User: How can a nanobody grip a surface where exposed hydrophobic and aromatic side chains sit among acidic ones? It has to cover the former without stranding the charges of the latter. My target is the DNA polymerase beta domain region of a bacterial protein.

Target: MQGDGTSILMKLAEKVRNKYPQARVWLFGSHARGTATKESDLDICVVLPEVHPDDRLAVSDMAWEIGFDCDVHVSTIVVSERNFEEGPVSSSPLVETIRTEGIAA

Starting nanobody: EVQLVESGGGLVQAGESLRLSCAASGSTSSLEPVGWYRQPPGKQREGVAAILELGGTLYAESVKGRFAISKANAKNTVYLQMNSLRPEDTAVYYCKVDIGSGYYWGQGTQVTVSS

Predicted starting complex, target first:
């Protein structure tokens, strides 16, 4: 059974914030634009104050668990607050897309 | 670049067991996260069991206590032990693996449980 993209975003954000209380979580891509199809991945960006390798794995597992329950592939990108707000990454096409059409949890 | 081959399906009677295998080729050394899904006749695909990157496991409520997922990393193979099978477990079973920035599905193996 497929879940609504916004409801999946909120479930994932809650799970992430249980471990990372300061996390910011964004839905972007086709689900955020309202153009998603049955086959579309759910694209999620998680912004943490700092990012370590284990944080990426933990977020990936949380996303996989949610996607497993909803039969949707949840794709995650984990970035630091510095990279999201400053420097060359903050001006990348990815971050610009999130800022312009993303849905914040 | 990655191929997943499921095997071990077949026709069995209710109460019997089957063990499914999903062998990966062309992959890295890690099969995590990895999961089994099934699509019953005329219904949407649903998750059955999974092993997460940090070692946790997931099970659908309908299979808890009857199915067990495991893996053999040296063989790049994931298993689903299915005990106490019921007619409602009849489905095509697929494995799914996340590797790098992509994910892959197997072609599926049919499991049919007669009453």
């Amino acid at each position: 059974m497929q879940g609504d993209g916004t409801s999946i975003l909120m479930k994932l954000a809650e799970k992430v914030r249980n471990k990372y209380p300061q996390a910011r979580v964004w839905l972007f891509g086709s689900h955020a634009r309202g153009t998603a199809t049955k086959e579309s991945d759910l694209d999620i960006c998680v912004v943490l104050p700092e990012v370590h390798p284990d944080d990426r794995l933990a977020v990936s597992d949380m996303a996989w668990e949610i996607g497993f329950d909803c039969d949707v592939h949840v794709s995650t990108i984990v970035v630091s607050e510095r990279n999201f707000e400053e420097g060359p990454v903050s001006s990348s096409p990815l971050v610009e897309t999130i800022r312009t059409e993303g849905i914040a949890a | 670049e990655v191929q997943l081959v499921e095997s071990g399906g077949g026709l069995v009677q209710a109460g019997e067991s089957l063990r499914l295998s999903c062998a990966a080729s062309g992959s890295t050394s890690s099969l995590e996260p990895v999961g089994w899904y099934r699509q019953p006749p005329g219904k949407q695909r649903e998750g059955v069991a999974a092993i997460l990157e940090l070692g946790g496991t997931l099970y659908a409520e309908s299979v808890k206590g009857r199915f067990a997922i495991s893996k053999a990393n040296a063989k790049n193979t994931v298993y689903l032990q299915m005990n106490s099978l019921r007619p409602e477990d009849t489905a095509v079973y697929y494995c799914k693996v996340d590797i790098g920035s992509g994910y892959y599905w197997g072609q599926g193996t049919q499991v049919t449980v007669s009453s």

Model: The site is largely helical, with the target's Trp64 and Phe68 near Asp61 and Glu65, and its Asp41, Asp71 and His73 in loops. The binder starts with Pro33, Ala50 and Leu52 against Trp64, and Tyr37 and Leu58 against Phe68. Its CDR2 backbone hydrogen-bonds to Asp61, its CDR3 reaches Trp64, His73 and Asp41, and its framework Arg45 pairs with Asp71.

Numbering is sequential along each chain, not by an antibody scheme. All structures and binding outcomes here are computed, not measured. Each mutant is built on the best design so far and compared with it.

User: What does L52R do to affinity for the target?

Model: It is predicted to reduce it sharply. The binder's Leu52, in CDR2, lies against the target's Asp61 and Trp64. Arginine might seem a natural partner for the aspartate, but the mutant has no reliable docking pose. A long, charged side chain probably cannot reproduce leucine's close fit.

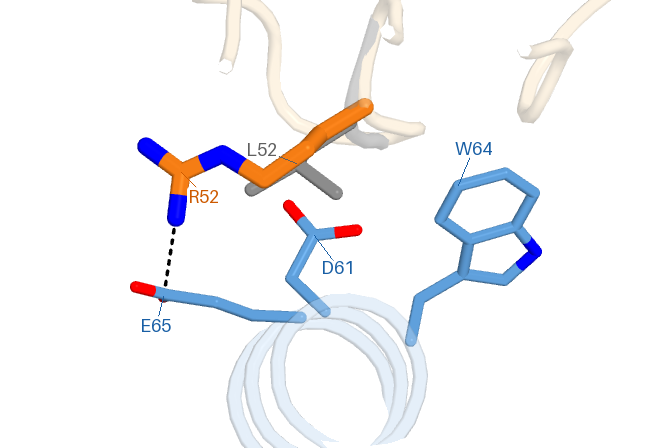
L52R near the target's Asp61, Trp64 and Glu65, with the old side chain gray, the new one orange and target residues blue. These views use one predicted model apiece and draw its polar contacts as dashes; a bond that most other predictions lack is treated as absent in the text.

User: Give a verdict on D98E: tighter, looser, or the same binding?

Model: About the same, by prediction. The binder's Asp98, in CDR3, hydrogen-bonds to the target's Trp64 and rests against it. The longer glutamate keeps the bond but not the packing, which suggests the bond matters more. Asp98 stays.

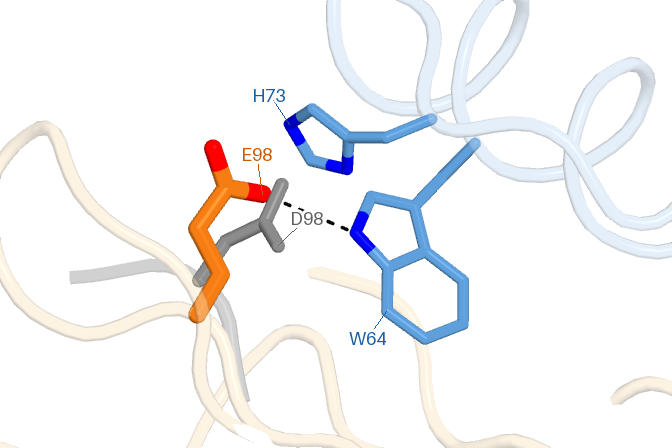
D98E with the target's Trp64 and His73.

User: Rate A50L as positive, negative, or null for affinity.

Model: Positive, in the prediction. Like alanine, leucine at this CDR2 position touches the target's Trp64 and Phe68, and its larger hydrocarbon surface plausibly covers the rings better. Nearby, the binder's Leu52 trades Trp64 for the target's Glu65, and its Gly55 gains a backbone hydrogen bond to Asp61. This becomes the best design so far.

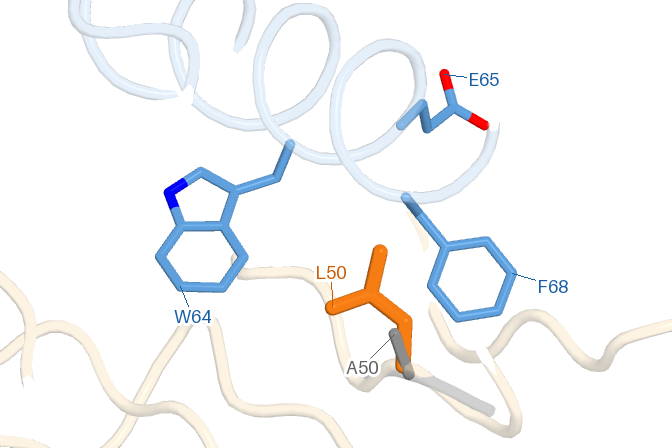
A50L with the target's Trp64, Glu65 and Phe68.

User: Does L52T reduce binding to the target?

Model: Yes, the computed reduction is large. The binder's Leu52 now sits against the target's Asp61 and Glu65, and with threonine no dependable pose emerges. Shorter and more polar, threonine may leave that space poorly filled.

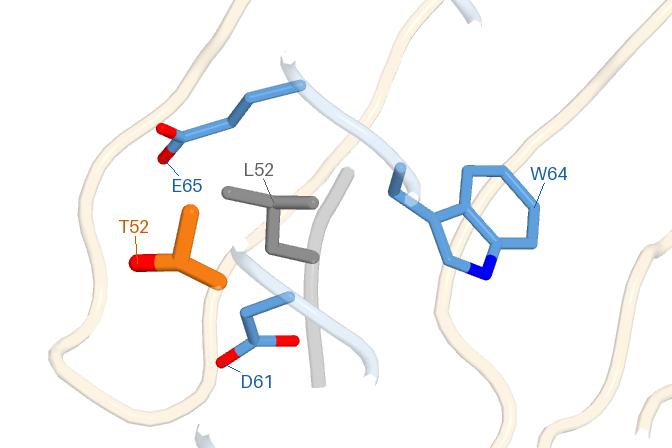
L52T with the target's Asp61, Trp64 and Glu65.

User: Does L52F disrupt the binder's association with the target?

Model: Yes, severe disruption is predicted. Phenylalanine is hydrophobic like the leucine that meets the target's Asp61 and Glu65, yet this mutant also lacks a convincing pose. With arginine, threonine and phenylalanine all faring badly, the position seems to need leucine's particular size and shape. Leu52 stays.

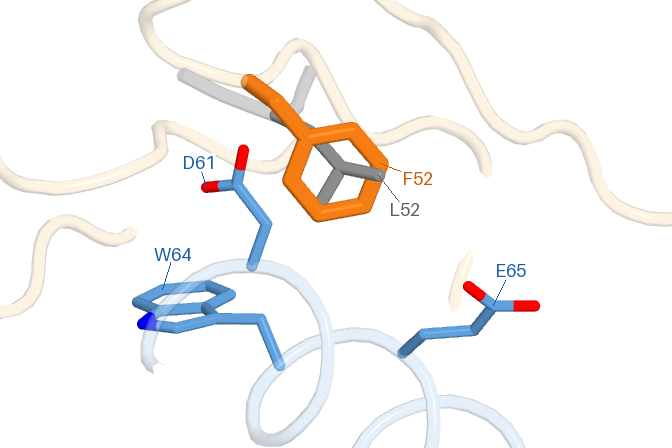
L52F with the target's Asp61, Trp64 and Glu65.

User: How does P33L affect affinity?

Model: Predicted affinity falls steeply. The binder's Pro33, in CDR1, leans on the target's Trp64. Leucine does too, while the binder's Leu52 loses touch with the target's Glu65. That modest change in contacts does not explain so large a drop. Pro33 is kept.

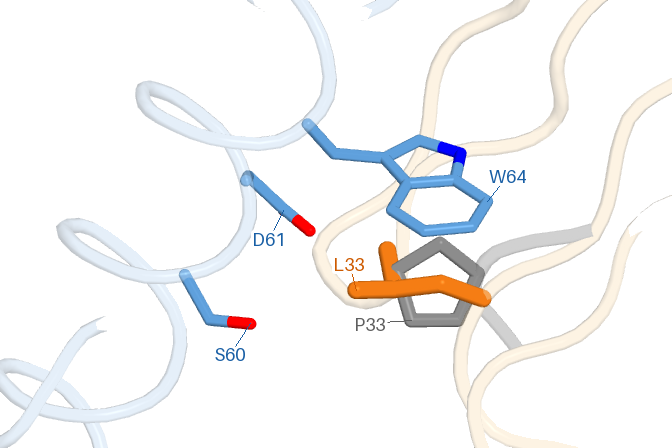
P33L with the target's Ser60, Asp61 and Trp64.

User: Is binding tighter, looser, or the same with G55S?

Model: Much the same, as modelled. The binder's Gly55, in CDR2, bonds to the target's Asp61 through its backbone. Serine keeps that and adds a hydrogen bond from its hydroxyl. The addition may gain little because both groups give up water to form it. Gly55 remains.

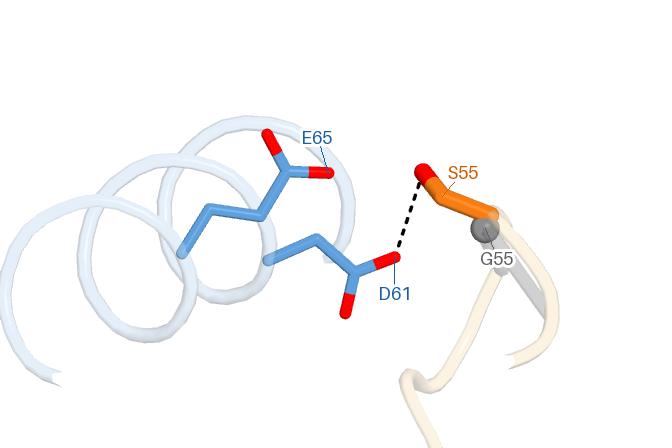
G55S with the target's Asp61 and Glu65.

User: Is K96W positive, negative, or null for affinity?

Model: Strongly negative, by prediction. The binder's Lys96, in CDR3, runs along the target's Trp64 and His73 and hydrogen-bonds to the histidine. With tryptophan, no trustworthy pose is found. A rigid, bulky ring probably cannot stand in for a flexible chain with a charged tip, so Lys96 is retained.

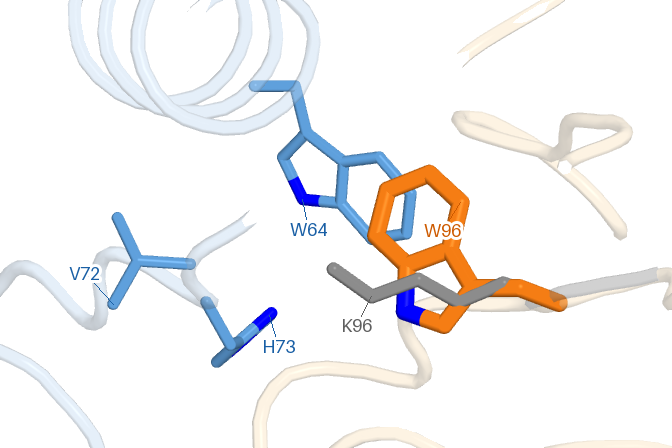
K96W laid onto the earlier design's pose, with the target's Trp64, Val72 and His73.

User: Does Y103Q weaken binding?

Model: Yes, it is expected to weaken it greatly. The binder's Tyr103, in CDR3, lies against the target's Asp41 and His73 and hydrogen-bonds to Asp41. Glutamine instead touches Trp64 and His73 and bonds to His73. These new contacts apparently cannot make up for losing the ring and the link to Asp41, and the replacement is dropped.

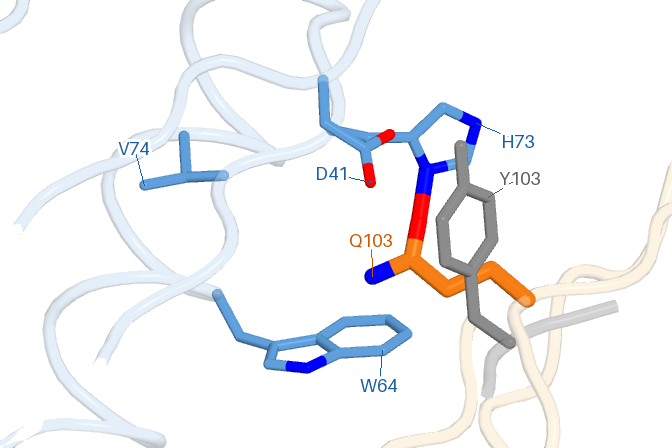
Y103Q with the target's Asp41, Trp64, His73 and Val74.

User: Does E53A disrupt association?

Model: No, association is predicted to improve. The binder's Glu53, in CDR2, touches the target's Leu57 and makes a backbone hydrogen bond to Asp61. Alanine keeps that bond, although the Leu57 contact goes, as does the bond from the binder's Gly55 to Asp61. The lost contacts don't explain a gain, but removing a negative charge near the target's aspartate could. The best design so far now carries A50L+E53A.

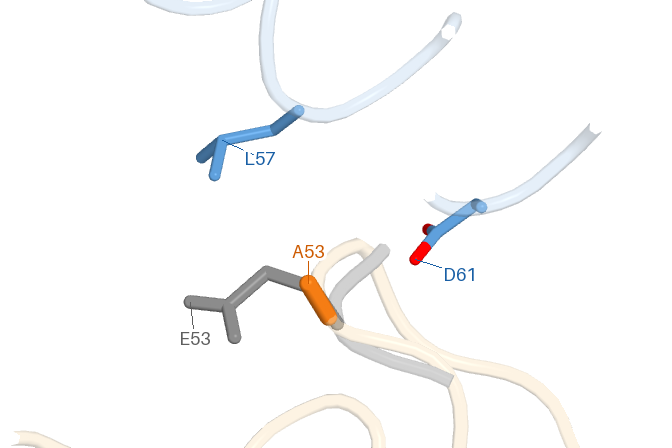
E53A with the target's Leu57 and Asp61.

User: What happens to affinity with K96E?

Model: It drops heavily in the prediction. Where the binder's lysine engages the target's Trp64 and His73, glutamate makes no lasting contact. The whole pose shifts, breaking the salt bridge from the binder's Arg45 to Asp71 and pulling its Tyr103 off Asp41. Reversing the charge plausibly sets up repulsion with this acidic surface. Lys96 stays.

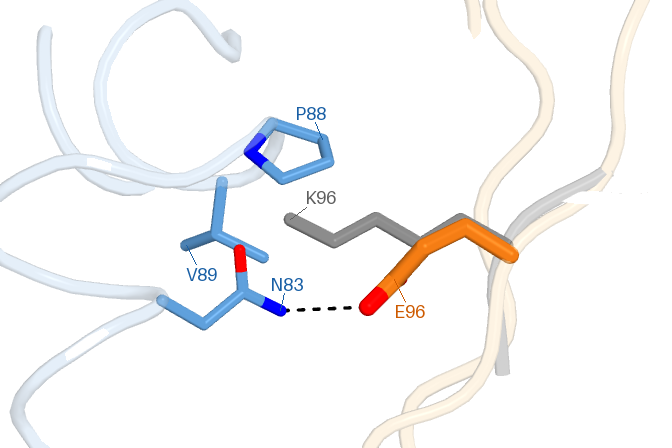
K96E with the old binder laid onto the new pose, showing the target's Asn83, Pro88 and Val89.

User: What is the verdict on Y59V: tighter, looser, or the same?

Model: Predicted binding is about the same. The binder's Tyr59, in CDR2, only grazes the target's Phe68, and the smaller valine has no consistent contact. The ring seems to contribute little here, but removing it brings no benefit, so Tyr59 is kept.

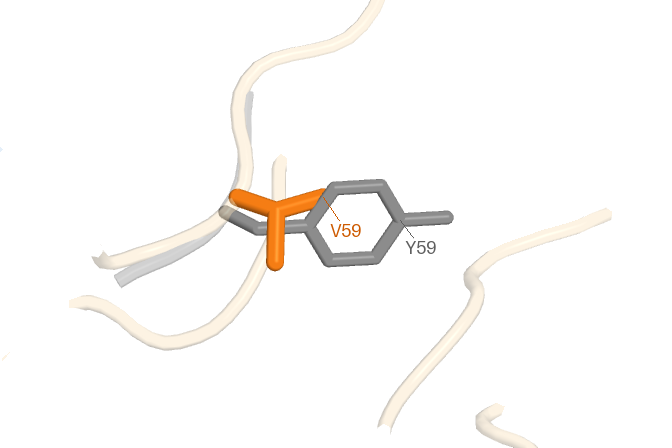
Y59V, with no target residue close enough to be drawn.

User: How would you rate Y103F for affinity?

Model: Negative, according to the prediction. Phenylalanine preserves the packing against the target's Asp41 and His73 but lacks the hydroxyl that bonds to Asp41. The binder's Ala53 picks up a contact with the target's Leu57, without making up the difference. The loss is milder than with glutamine, suggesting that ring and hydroxyl each contribute. Tyr103 remains.

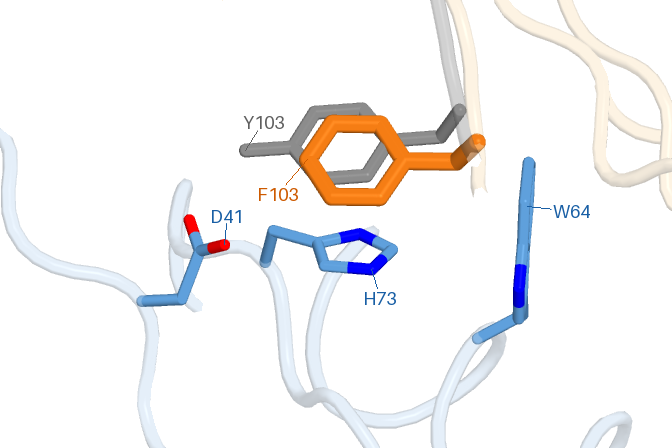
Y103F with the target's Asp41, Trp64 and His73.

User: Does P33I reduce binding?

Model: No, it increases predicted binding. Isoleucine keeps proline's contact with the target's Trp64 and also reaches Ser60. Elsewhere, the binder's Glu32 gains a salt bridge to the target's Arg56, Ala53 meets Leu57, and Asp98 re-forms its hydrogen bond to Trp64.

Leucine fared badly here, so hydrophobic bulk alone is an unlikely explanation. Isoleucine branches closer to the backbone and may seat CDR1 differently, though leucine was tried before E53A was present. P33I joins the best design so far.

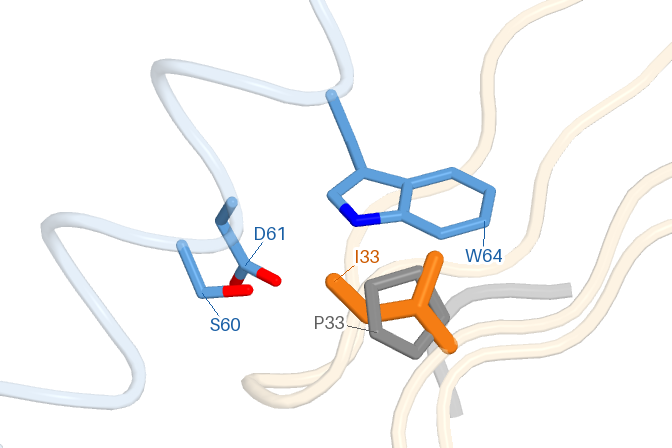
P33I with the target's Ser60, Asp61 and Trp64.

User: Does Y59S interfere with association?

Model: No, modelled association is essentially unaffected. Serine, like the binder's original tyrosine, just brushes the target's Phe68. Aromatic, aliphatic and small polar side chains all perform similarly, as suits a position on the rim of the interface. Tyr59 stays.

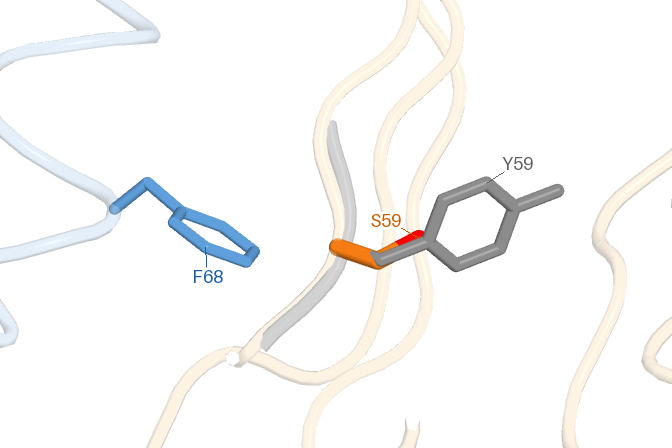
Y59S with the target's Phe68.

User: What does K96V do to affinity?

Model: It is predicted to lower it drastically, leaving no credible pose. Valine is short and cannot supply the side-chain hydrogen bond that the binder's lysine makes to the target's His73 while lying along Trp64. Tryptophan, glutamate and valine all lack lysine's combination of reach and positive charge, which is probably what this spot needs. Lys96 is kept.

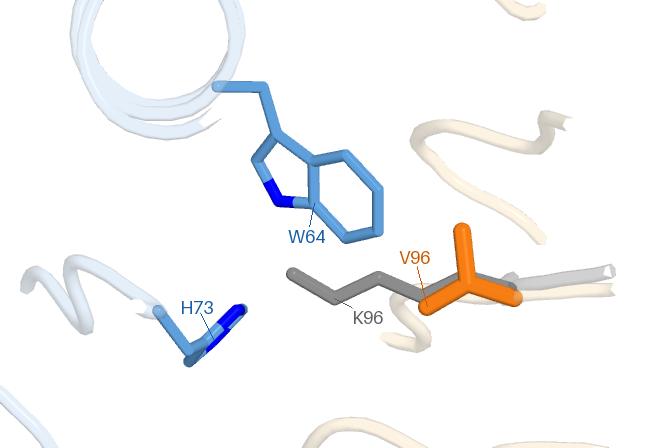
K96V laid onto the earlier design's pose, with the target's Trp64 and His73.

User: Tighter, looser, or the same with L50I?

Model: About the same, as computed. Isoleucine contacts the target's Trp64 and Phe68 just as the binder's Leu50 does. This position appears to reward more hydrocarbon than alanine offers, with little preference for where the chain branches. Leu50 stays.

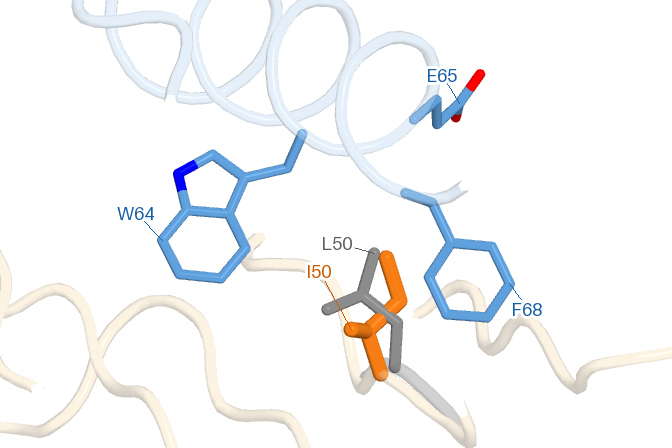
L50I with the target's Trp64, Glu65 and Phe68.

User: Which design comes out best overall?

Model: The one carrying P33I+A50L+E53A. It is predicted to bind far better than the starting nanobody, and its interface is modelled with confidence.

Final nanobody: EVQLVESGGGLVQAGESLRLSCAASGSTSSLEIVGWYRQPPGKQREGVALILALGGTLYAESVKGRFAISKANAKNTVYLQMNSLRPEDTAVYYCKVDIGSGYYWGQGTQVTVSS

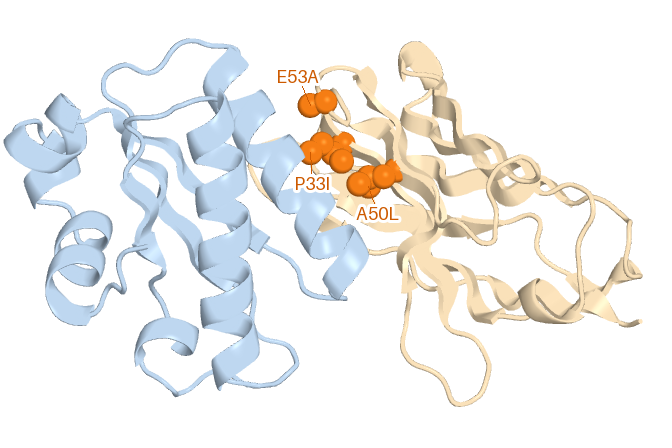
The final complex, with the target pale blue, the binder pale orange and the side chains changed by P33I+A50L+E53A as orange spheres.

User: What does this target want from a binder?

Model: The predictions favor well-fitted aliphatic side chains over the target's Trp64 and Phe68: isoleucine at binder position 33 and leucine or isoleucine at 50, with the binder's Tyr37 and Leu58 also covering Phe68. They favor leucine at 52, against the target's Asp61 and Glu65, and alanine over glutamate at 53, where the backbone bonds to Asp61, as does that of the binder's Leu54.

Among the polar contacts, they favor the binder's Lys96 for the target's His73 and its Tyr103, hydroxyl included, for Asp41. Either aspartate or glutamate at 98 can bond to Trp64. Salt bridges from the binder's Arg45 to Asp71 and Glu32 to Arg56 flank the site, though neither residue was varied.

The predictions argue against swapping out the binder's Leu52, Lys96 or Tyr103, against leucine at 33, and against negative charge at 53 or 96. They offer little reward for an extra hydrogen bond at 55 or for changes at the peripheral position 59.